# Reading a minibinder's interface with a bacterial acetyltransferase

The target is a bacterial acetyltransferase, or possibly one domain of it, and the binder is a 65-residue minibinder.

Target sequence: MIREFQISDTQIVMQLWIAGNEDAHSFIAKEYWQANFEEVEKQLLKADTFVYDLNGEIKGFIGLMDEYIAGIFVDKAYRSQGIGRQLLEYVKQLHSTLSLNVYQKNERALRFYRENGFTIVSKQNDEHTGEIEFTMIWNKNKVE

Starting binder: SGRLDLVTDEQWESFEEARARKLEEMRAAGKSEDEAREEGVIAIHERAREILTPEQKARFRAILR

This is the structural model for those sequences.
Amino acid sequence: MIREFQISDTQIVMQLWIAGNEDAHSFIAKEYWQANFEEVEKQLLKADTFVYDLNGEIKGFIGLMDEYIAGIFVDKAYRSQGIGRQLLEYVKQLHSTLSLNVYQKNERALRFYRENGFTIVSKQNDEHTGEIEFTMIWNKNKVE
Amino acid sequence: SGRLDLVTDEQWESFEEARARKLEEMRAAGKSEDEAREEGVIAIHERAREILTPEQKARFRAILR
């Protein structure tokens, strides 16, 4: 079931966050994610965060800042079971427009977002990582 | 549930002003509501890239990835 994040979920959600970023972004040094762990943990309590709770075990989450998707993270062992799509569909009911940034090299995420109605609207260099990123948008009721 | 403390209230208001200005511009030009919404989101991202500090951008990306 998808529900709002609770403070008791913090350790599991942070485990998903760090593992997901290290796995999906092997082209960026792992130290980048590790250096930001404590700040992300602090900010997680302030974000609009929803978790996929499978019989008391958190298997994924989606973080939002207003209409901006901070990220979707699914336990690697539970990927390809529709959890990411269910999380995304949940937040689509809350907003008329959603947006995100995704690195060009994160091919799995790019494919996922395209399959779920997002389109690329800009491309820029992320100066901190030196990597190319896309901005993608989804609009409710937009013809695919 | 809540808002992040990554940006100032002034910066946040600037993002919303950029979106509102773009929406009005698109509607005045006769664009569809879908086109106007899309351009408004693009305007937010452009404004954020203009006024966020390098430190804010780094923290934003780490949290938002």

The site spans target helices bearing Trp17, Tyr32 and Gln43 and strands bearing Tyr68, Ala70, Ser99 and Ile137. The binder meets it mainly through its terminal loops and second helix.

Every structure here, and every gain, loss or tie, is computed rather than measured. Each step makes replacements in the incumbent, the best design so far.

## Step 1: R61P

Binder Arg61 forms salt bridges with target Asp126 and Glu133. What happens when proline removes its charge?

Result: The replacement is predicted to be neutral. The binder shifts and Pro61 meets target Trp33, so new nonpolar contact may offset the lost bridges.

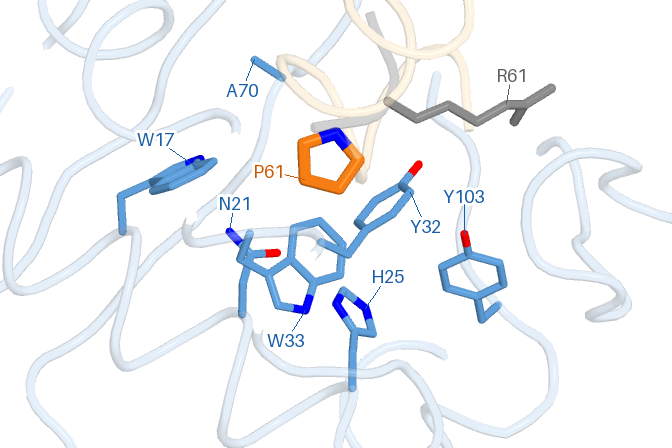
R61P near target Tyr32 and Trp33, with the old side chain gray, the new one orange and target residues blue. These views use one predicted model apiece and draw its polar contacts as dashes; some don't hold up in repeat predictions, and the text doesn't count them.

## Step 2: R3N and A58L

Binder Arg3 shares a backbone hydrogen bond with target Lys46, while Ala58 bonds to target Tyr32 and touches His128. How do asparagine and leucine fare?

Result: The predicted effect is neutral. In a shifted pose, Asn3 has no lasting partner and Leu58 rests against target Tyr32. Neither original bond seems essential.

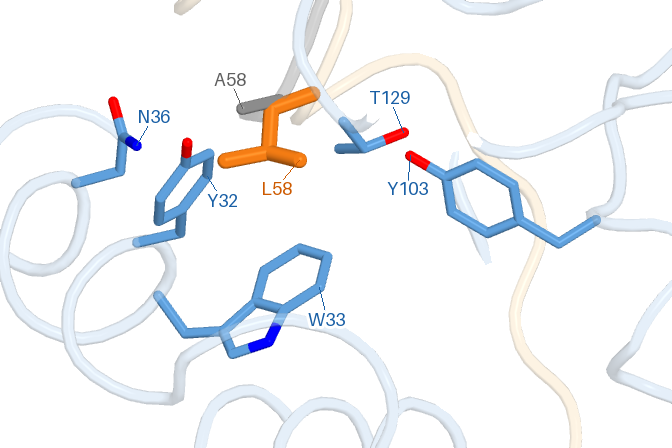
A58L near target Tyr32, Trp33 and Asn36, the old binder overlaid on the new pose.

## Step 3: R3N and A62L

Binder Arg3 again gives up its place by target Lys46. Ala62 bonds through its backbone to target Trp17 and touches Tyr32 and Asn36. Does leucine there change the picture?

Result: Together they are predicted to be neutral. The pose moves, Asn3 grazes target Glu39, and Leu62 reaches Trp17, Ala70, Gly71 and Phe73. Binder Leu4 loses contacts, perhaps cancelling any gain.

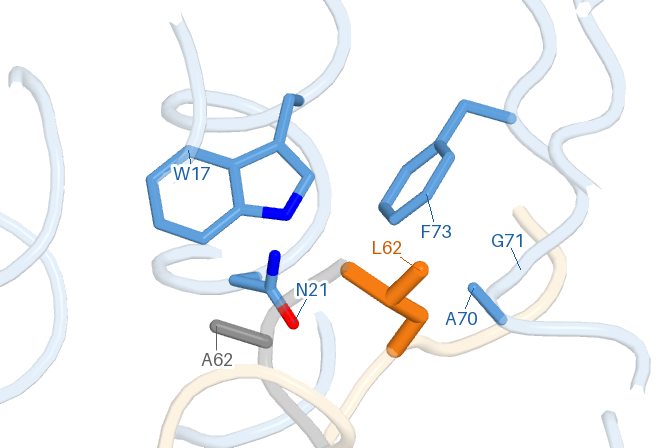
A62L near target Trp17, Ala70 and Phe73, the old binder overlaid on the new pose.

## Step 4: L6I

Binder Leu6 leans on target Gln43. Does moving the side chain's branch matter?

Result: No real change is predicted. Ile6 keeps target Gln43 and adds Glu39, suggesting that either hydrophobic shape fits.

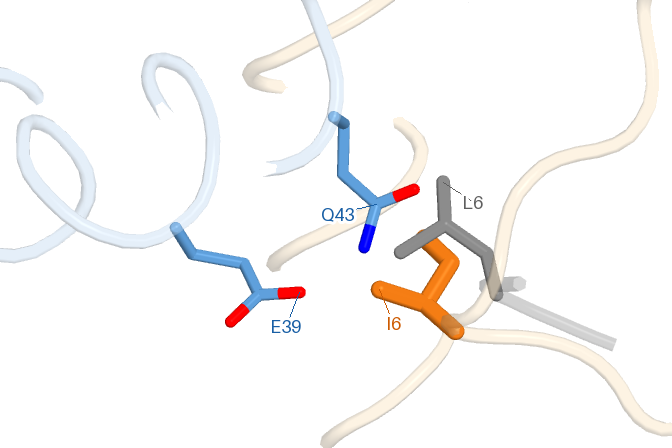
L6I beside target Glu39 and Gln43.

## Step 5: L4M

Binder Leu4 nestles among target Gln43, Lys46, Ala47 and Met65. Can flexible methionine stand in?

Result: It is predicted to be neutral. Met4 holds no consistent contact, so leucine's packing probably contributes little.

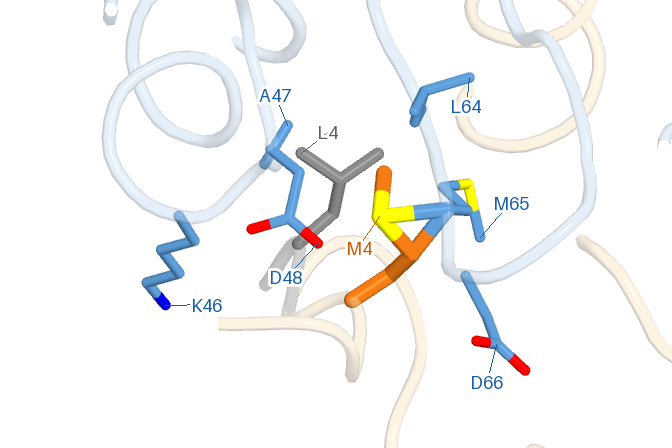
L4M near target Lys46, Ala47 and Met65, the old binder overlaid on the new pose.

## Step 6: E16S and R65L

Binder Glu16 sits near the like-charged target Asp66. Binder Arg65 touches target His25, Trp33 and Tyr103, bonds to Ala70 and Asn101, and pairs with Glu133. What follows from removing both charges?

Result: The pair comes out neutral in the prediction. Ser16 leaves the interface and Leu65 finds target Phe112. Relieved repulsion might balance the lost bonds, but the effects are not separated.

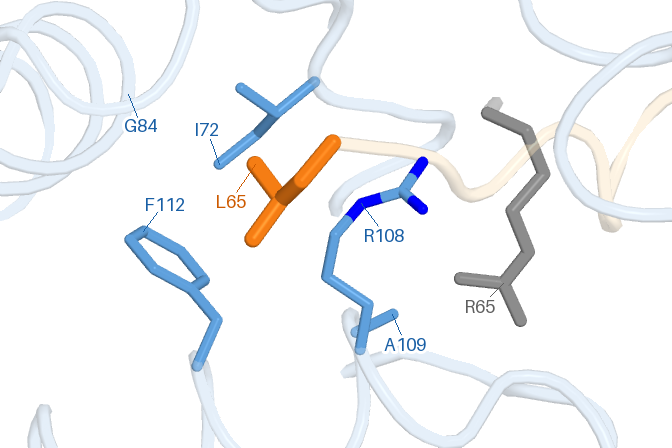
R65L near target Arg108, Ala109 and Phe112, the old binder overlaid on the new pose.

## Step 7: I63V and L64W

Binder Ile63 touches target Val40 and Gln43, and Leu64 touches target Tyr68 and Ala70. What if one shrinks while the other grows?

Result: The change is predicted to be neutral. Neither new residue keeps a steady partner, which suggests that the original contacts add little in this pose.

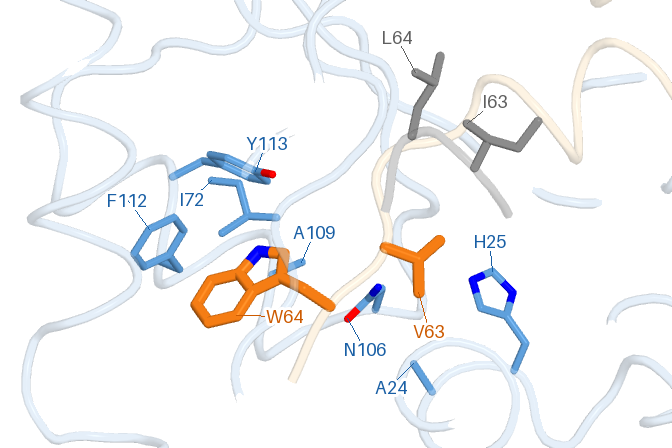
L64W and I63V near target His25, Ile72 and Phe112, the old binder overlaid on the new pose.

## Step 8: D5S

Binder Asp5 forms a salt bridge with target Lys46 and a backbone hydrogen bond with Gln43. How does uncharged serine compare?

Result: The prediction is a tie. As the pose shifts, Ser5 keeps the backbone bond and adds a side-chain bond to target Gln43, plausibly compensating for the bridge.

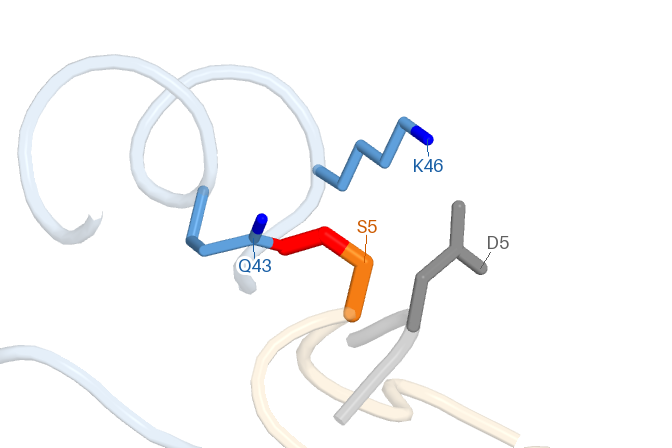
D5S beside target Gln43 and Lys46.

## Step 9: L4R

Binder Leu4 lies against target Gln43, Lys46, Ala47 and Met65. What does a positive charge do here?

Result: This too is predicted to be neutral. Like methionine, Arg4 finds no stable contact, again implying that this packing is dispensable.

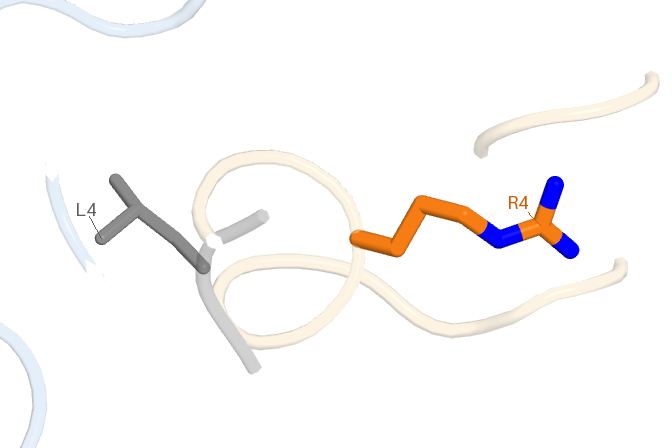
L4R, the old binder overlaid on the new pose, with no target residue near enough to draw.

## Step 10: S1E, L4F and R49K

Binder Ser1 hydrogen-bonds to target Asp48, Leu4 occupies the patch by target Met65, and Arg49 touches target Gln124. How does the triple replacement fare?

Result: It is predicted to be deleterious, and no reliable pose emerges. Glu1 might repel target Asp48, or Phe4 might be too bulky, but no single replacement can be blamed.

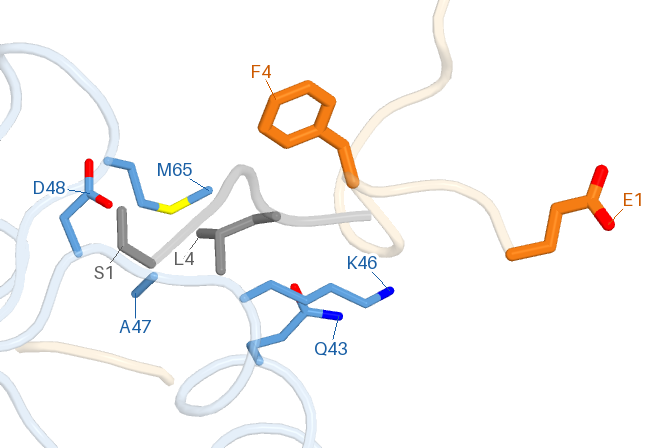
L4F and S1E near target Lys46, Asp48 and Met65.

## Step 11: R37I, R49A and L64A

Binder Arg37 hydrogen-bonds to target Thr97, Arg49 touches target Gln124, and Leu64 meets target Tyr68 and Ala70. What do smaller, nonpolar side chains do?

Result: The predicted effect is deleterious, with the binder's placement left uncertain. Trimming several contacts at once may remove too much. The starting design remains the incumbent.

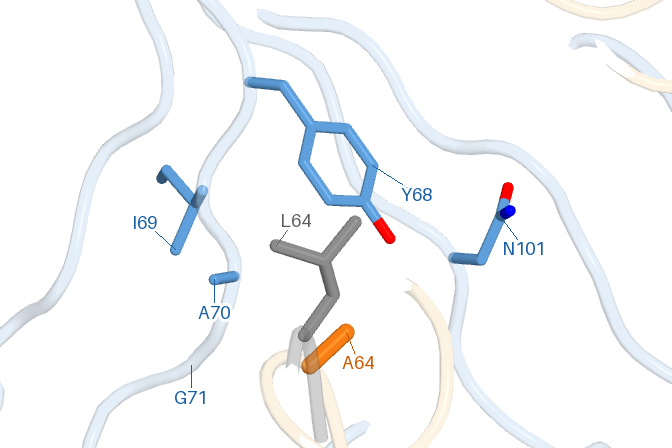
L64A near target Tyr68, Ala70 and Asn101.

## Step 12: L4M, A62W and R65Q

Binder Leu4 sits by target Met65, Ala62 by target Trp17 and Tyr32, and Arg65 among target His25, Tyr103 and Glu133. What comes of changing all three?

Result: The combination is predicted to be beneficial, and all three replacements enter the incumbent. Trp62 fills a largely hydrophobic pocket including target Val40, Leu44, Phe61, Met65 and Phe73, while its backbone bonds to Trp17, Asn21 and Ala70. Gln65 bonds to target Gly20, Ile72 and Arg79, and Met4 touches target Met65.

Burying the large indole ring is a plausible cause, especially as L4M alone is neutral, but A62W is never separated from R65Q.

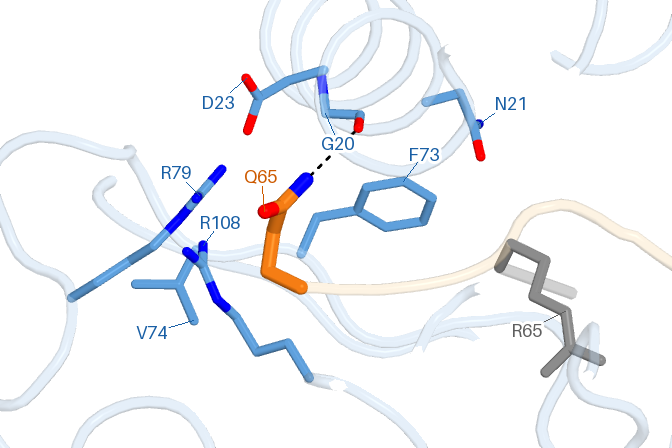
R65Q near target Gly20, Phe73 and Arg79, the old binder overlaid on the new pose.

## Step 13: R37N and F60M

Binder Arg37 now rests on target Thr97. Phe60 touches target Met65 and Tyr68 and bonds to the latter through its backbone. How do asparagine and methionine compare?

Result: They are predicted to be neutral. Asn37 only brushes target Thr97, while Met60 loses the packing but keeps the backbone bond, which may matter more than the ring.

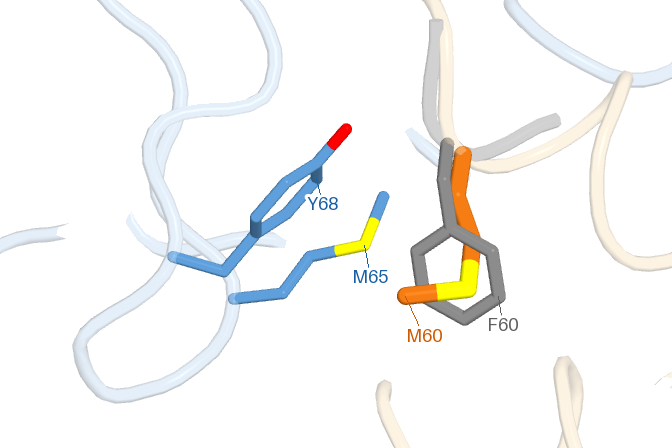
F60M beside target Met65 and Tyr68.

## Step 14: R59W

Binder Arg59 forms a salt bridge with target Glu39. What does another tryptophan do here?

Result: Neither gain nor loss is predicted. Trp59 covers target Val40, Gln43, Ala47, Met65 and Ala70, while binder Trp62 loses its hold on target Trp17, Asn21 and Gln43. The rings seem to compete for one pocket.

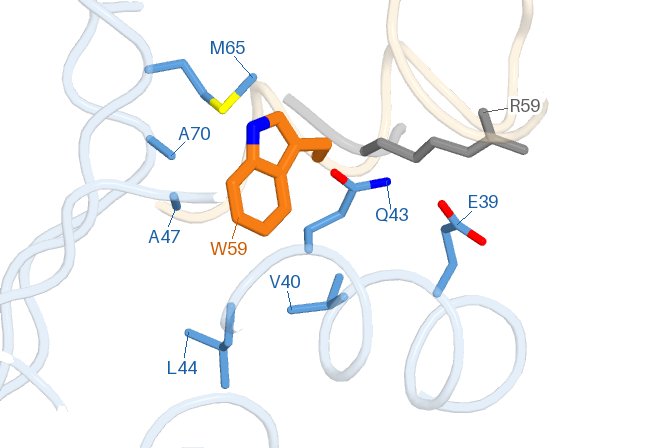
R59W near target Glu39, Val40 and Met65.

## Step 15: M4F and H45L

Binder Met4 touches target Met65. His45 sits against target Tyr68, Ser99 and Thr135, hydrogen-bonding to Ser99. How do phenylalanine and leucine fare?

Result: The pair is predicted to be deleterious, and yields no trustworthy pose. Leucine cannot make histidine's side-chain bond, but Phe4 also appears in step 10, so either could be responsible.

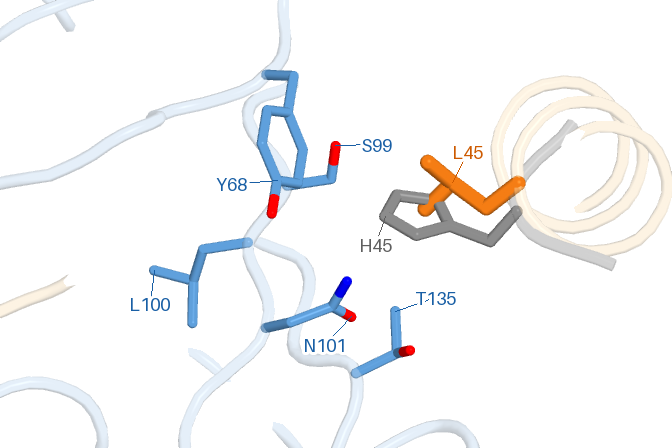
H45L near target Tyr68, Ser99 and Thr135.

## Step 16: H45N

Binder His45, with the same partners, now changes alone. Can polar asparagine take its place by target Ser99?

Result: A deleterious effect is predicted, again without a dependable pose. Since asparagine can also hydrogen-bond, the site probably needs histidine's reach and flat ring, features leucine lacks too.

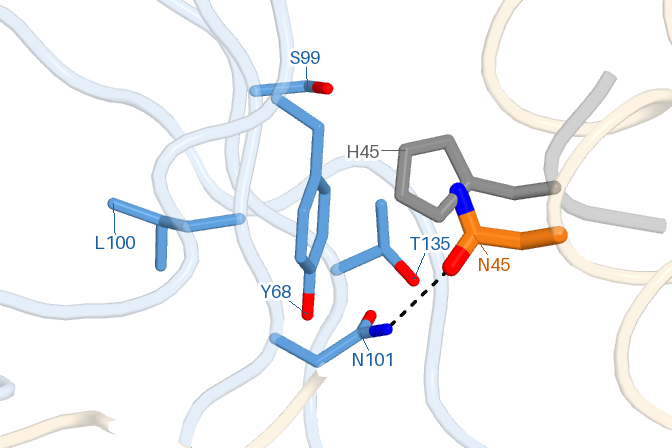
H45N near target Tyr68, Ser99 and Thr135.

## Step 17: E38H

Binder Glu38 hydrogen-bonds to target Asn139 and forms a salt bridge with Lys142. What happens when a ring takes the acid's place?

Result: The replacement is predicted to be strongly beneficial and joins the incumbent. His38 keeps the bond to target Asn139 and lies against Ile137 and Val143, while binder Asp34 and Arg37 gain target Asn141 and Ser96, respectively. Covering nonpolar surface while still hydrogen-bonding is probably worth more than the salt bridge.

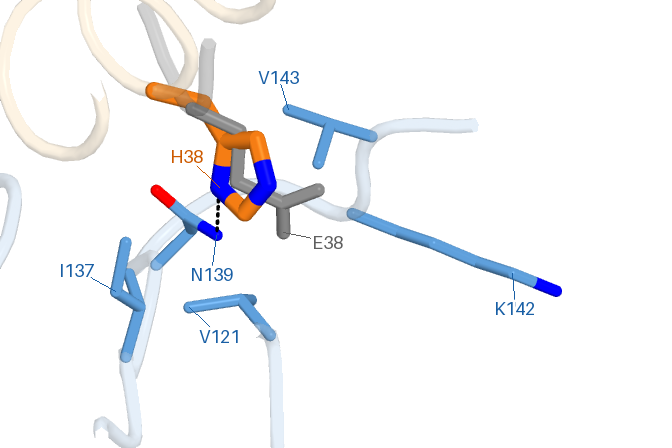
E38H near target Ile137, Asn139, Lys142 and Val143.

## Step 18: R37L

Binder Arg37 now lies along target Ser96 and Thr97. How does leucine suit them?

Result: It is predicted to be deleterious. Leu37 scarcely reaches target Thr97 and may be too short or nonpolar for this patch. Yet Asn37 is tolerated in step 13, before the Ser96 contact forms, so the contacts explain this only partly.

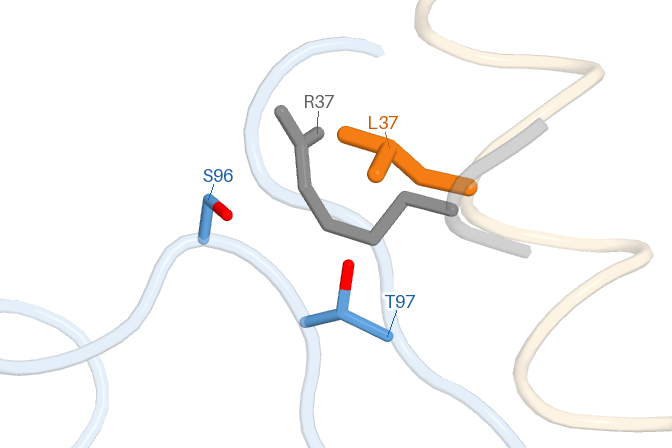
R37L beside target Ser96 and Thr97.

## Step 19: I63L and L64N

Binder Ile63 touches target His25 and shares a backbone bond with Ala70. Leu64 meets target Ile72, Ala109 and Tyr113. What do leucine and asparagine make of these positions?

Result: The pair is predicted to be beneficial and is carried forward. Leu63 keeps the backbone bond and contacts target Phe73. Asn64 settles by target His25 and Val102, its backbone bonding to Asn106. The tail may fit better this way, though neither replacement is tested alone.

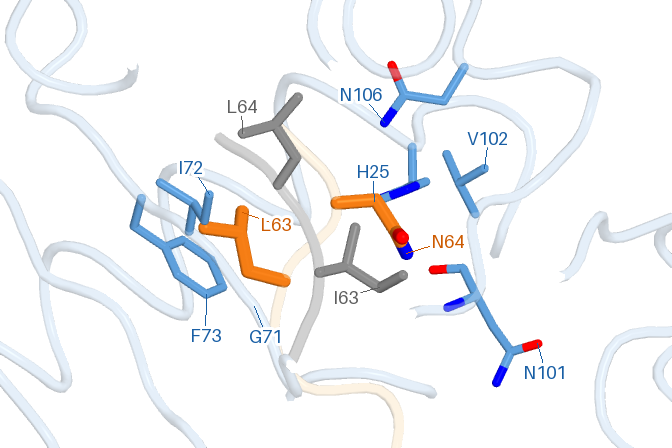
L64N and I63L near target His25, Phe73, Val102 and Asn106, the old binder overlaid on the new pose.

## What this target wants from a binder

The best design carries L4M, E38H, A62W, I63L, L64N and R65Q. It is predicted to be far better than the start, with a confidently modelled interface.

Final binder: SGRMDLVTDEQWESFEEARARKLEEMRAAGKSEDEARHEGVIAIHERAREILTPEQKARFRWLNQ

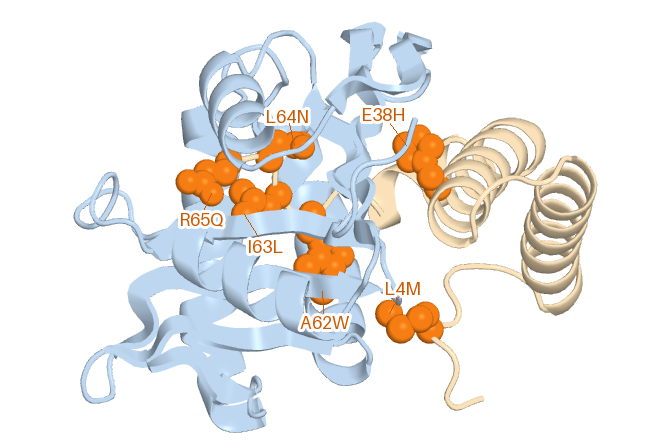
The final complex, with the target pale blue, the binder pale orange and side chains that differ from the start as orange spheres.

The predictions favor two anchoring regions. On the binder's second helix, they favor histidine at 45, against target Tyr68 and Ser99, and at 38, where it combines nonpolar contact with a bond to target Asn139. Between them, hydrophobic Val41 and Ile42 cover target Ile137, and arginine is the safest choice at 37.

In the binder's tail, the favored combination puts tryptophan at 62 in the pocket lined by target Val40, Leu44 and Phe73, followed by leucine, asparagine and glutamine. Backbone bonds help hold this stretch, and Gln65 ends up by target Arg108 and Phe112.

The predictions argue against asparagine at binder position 45 and leucine at 37. Leucine at 45, phenylalanine at 4 and trimming several contacts together are suspect, though seen only in combinations. A second tryptophan at 59, or single changes at 4 to 6, bring no predicted gain.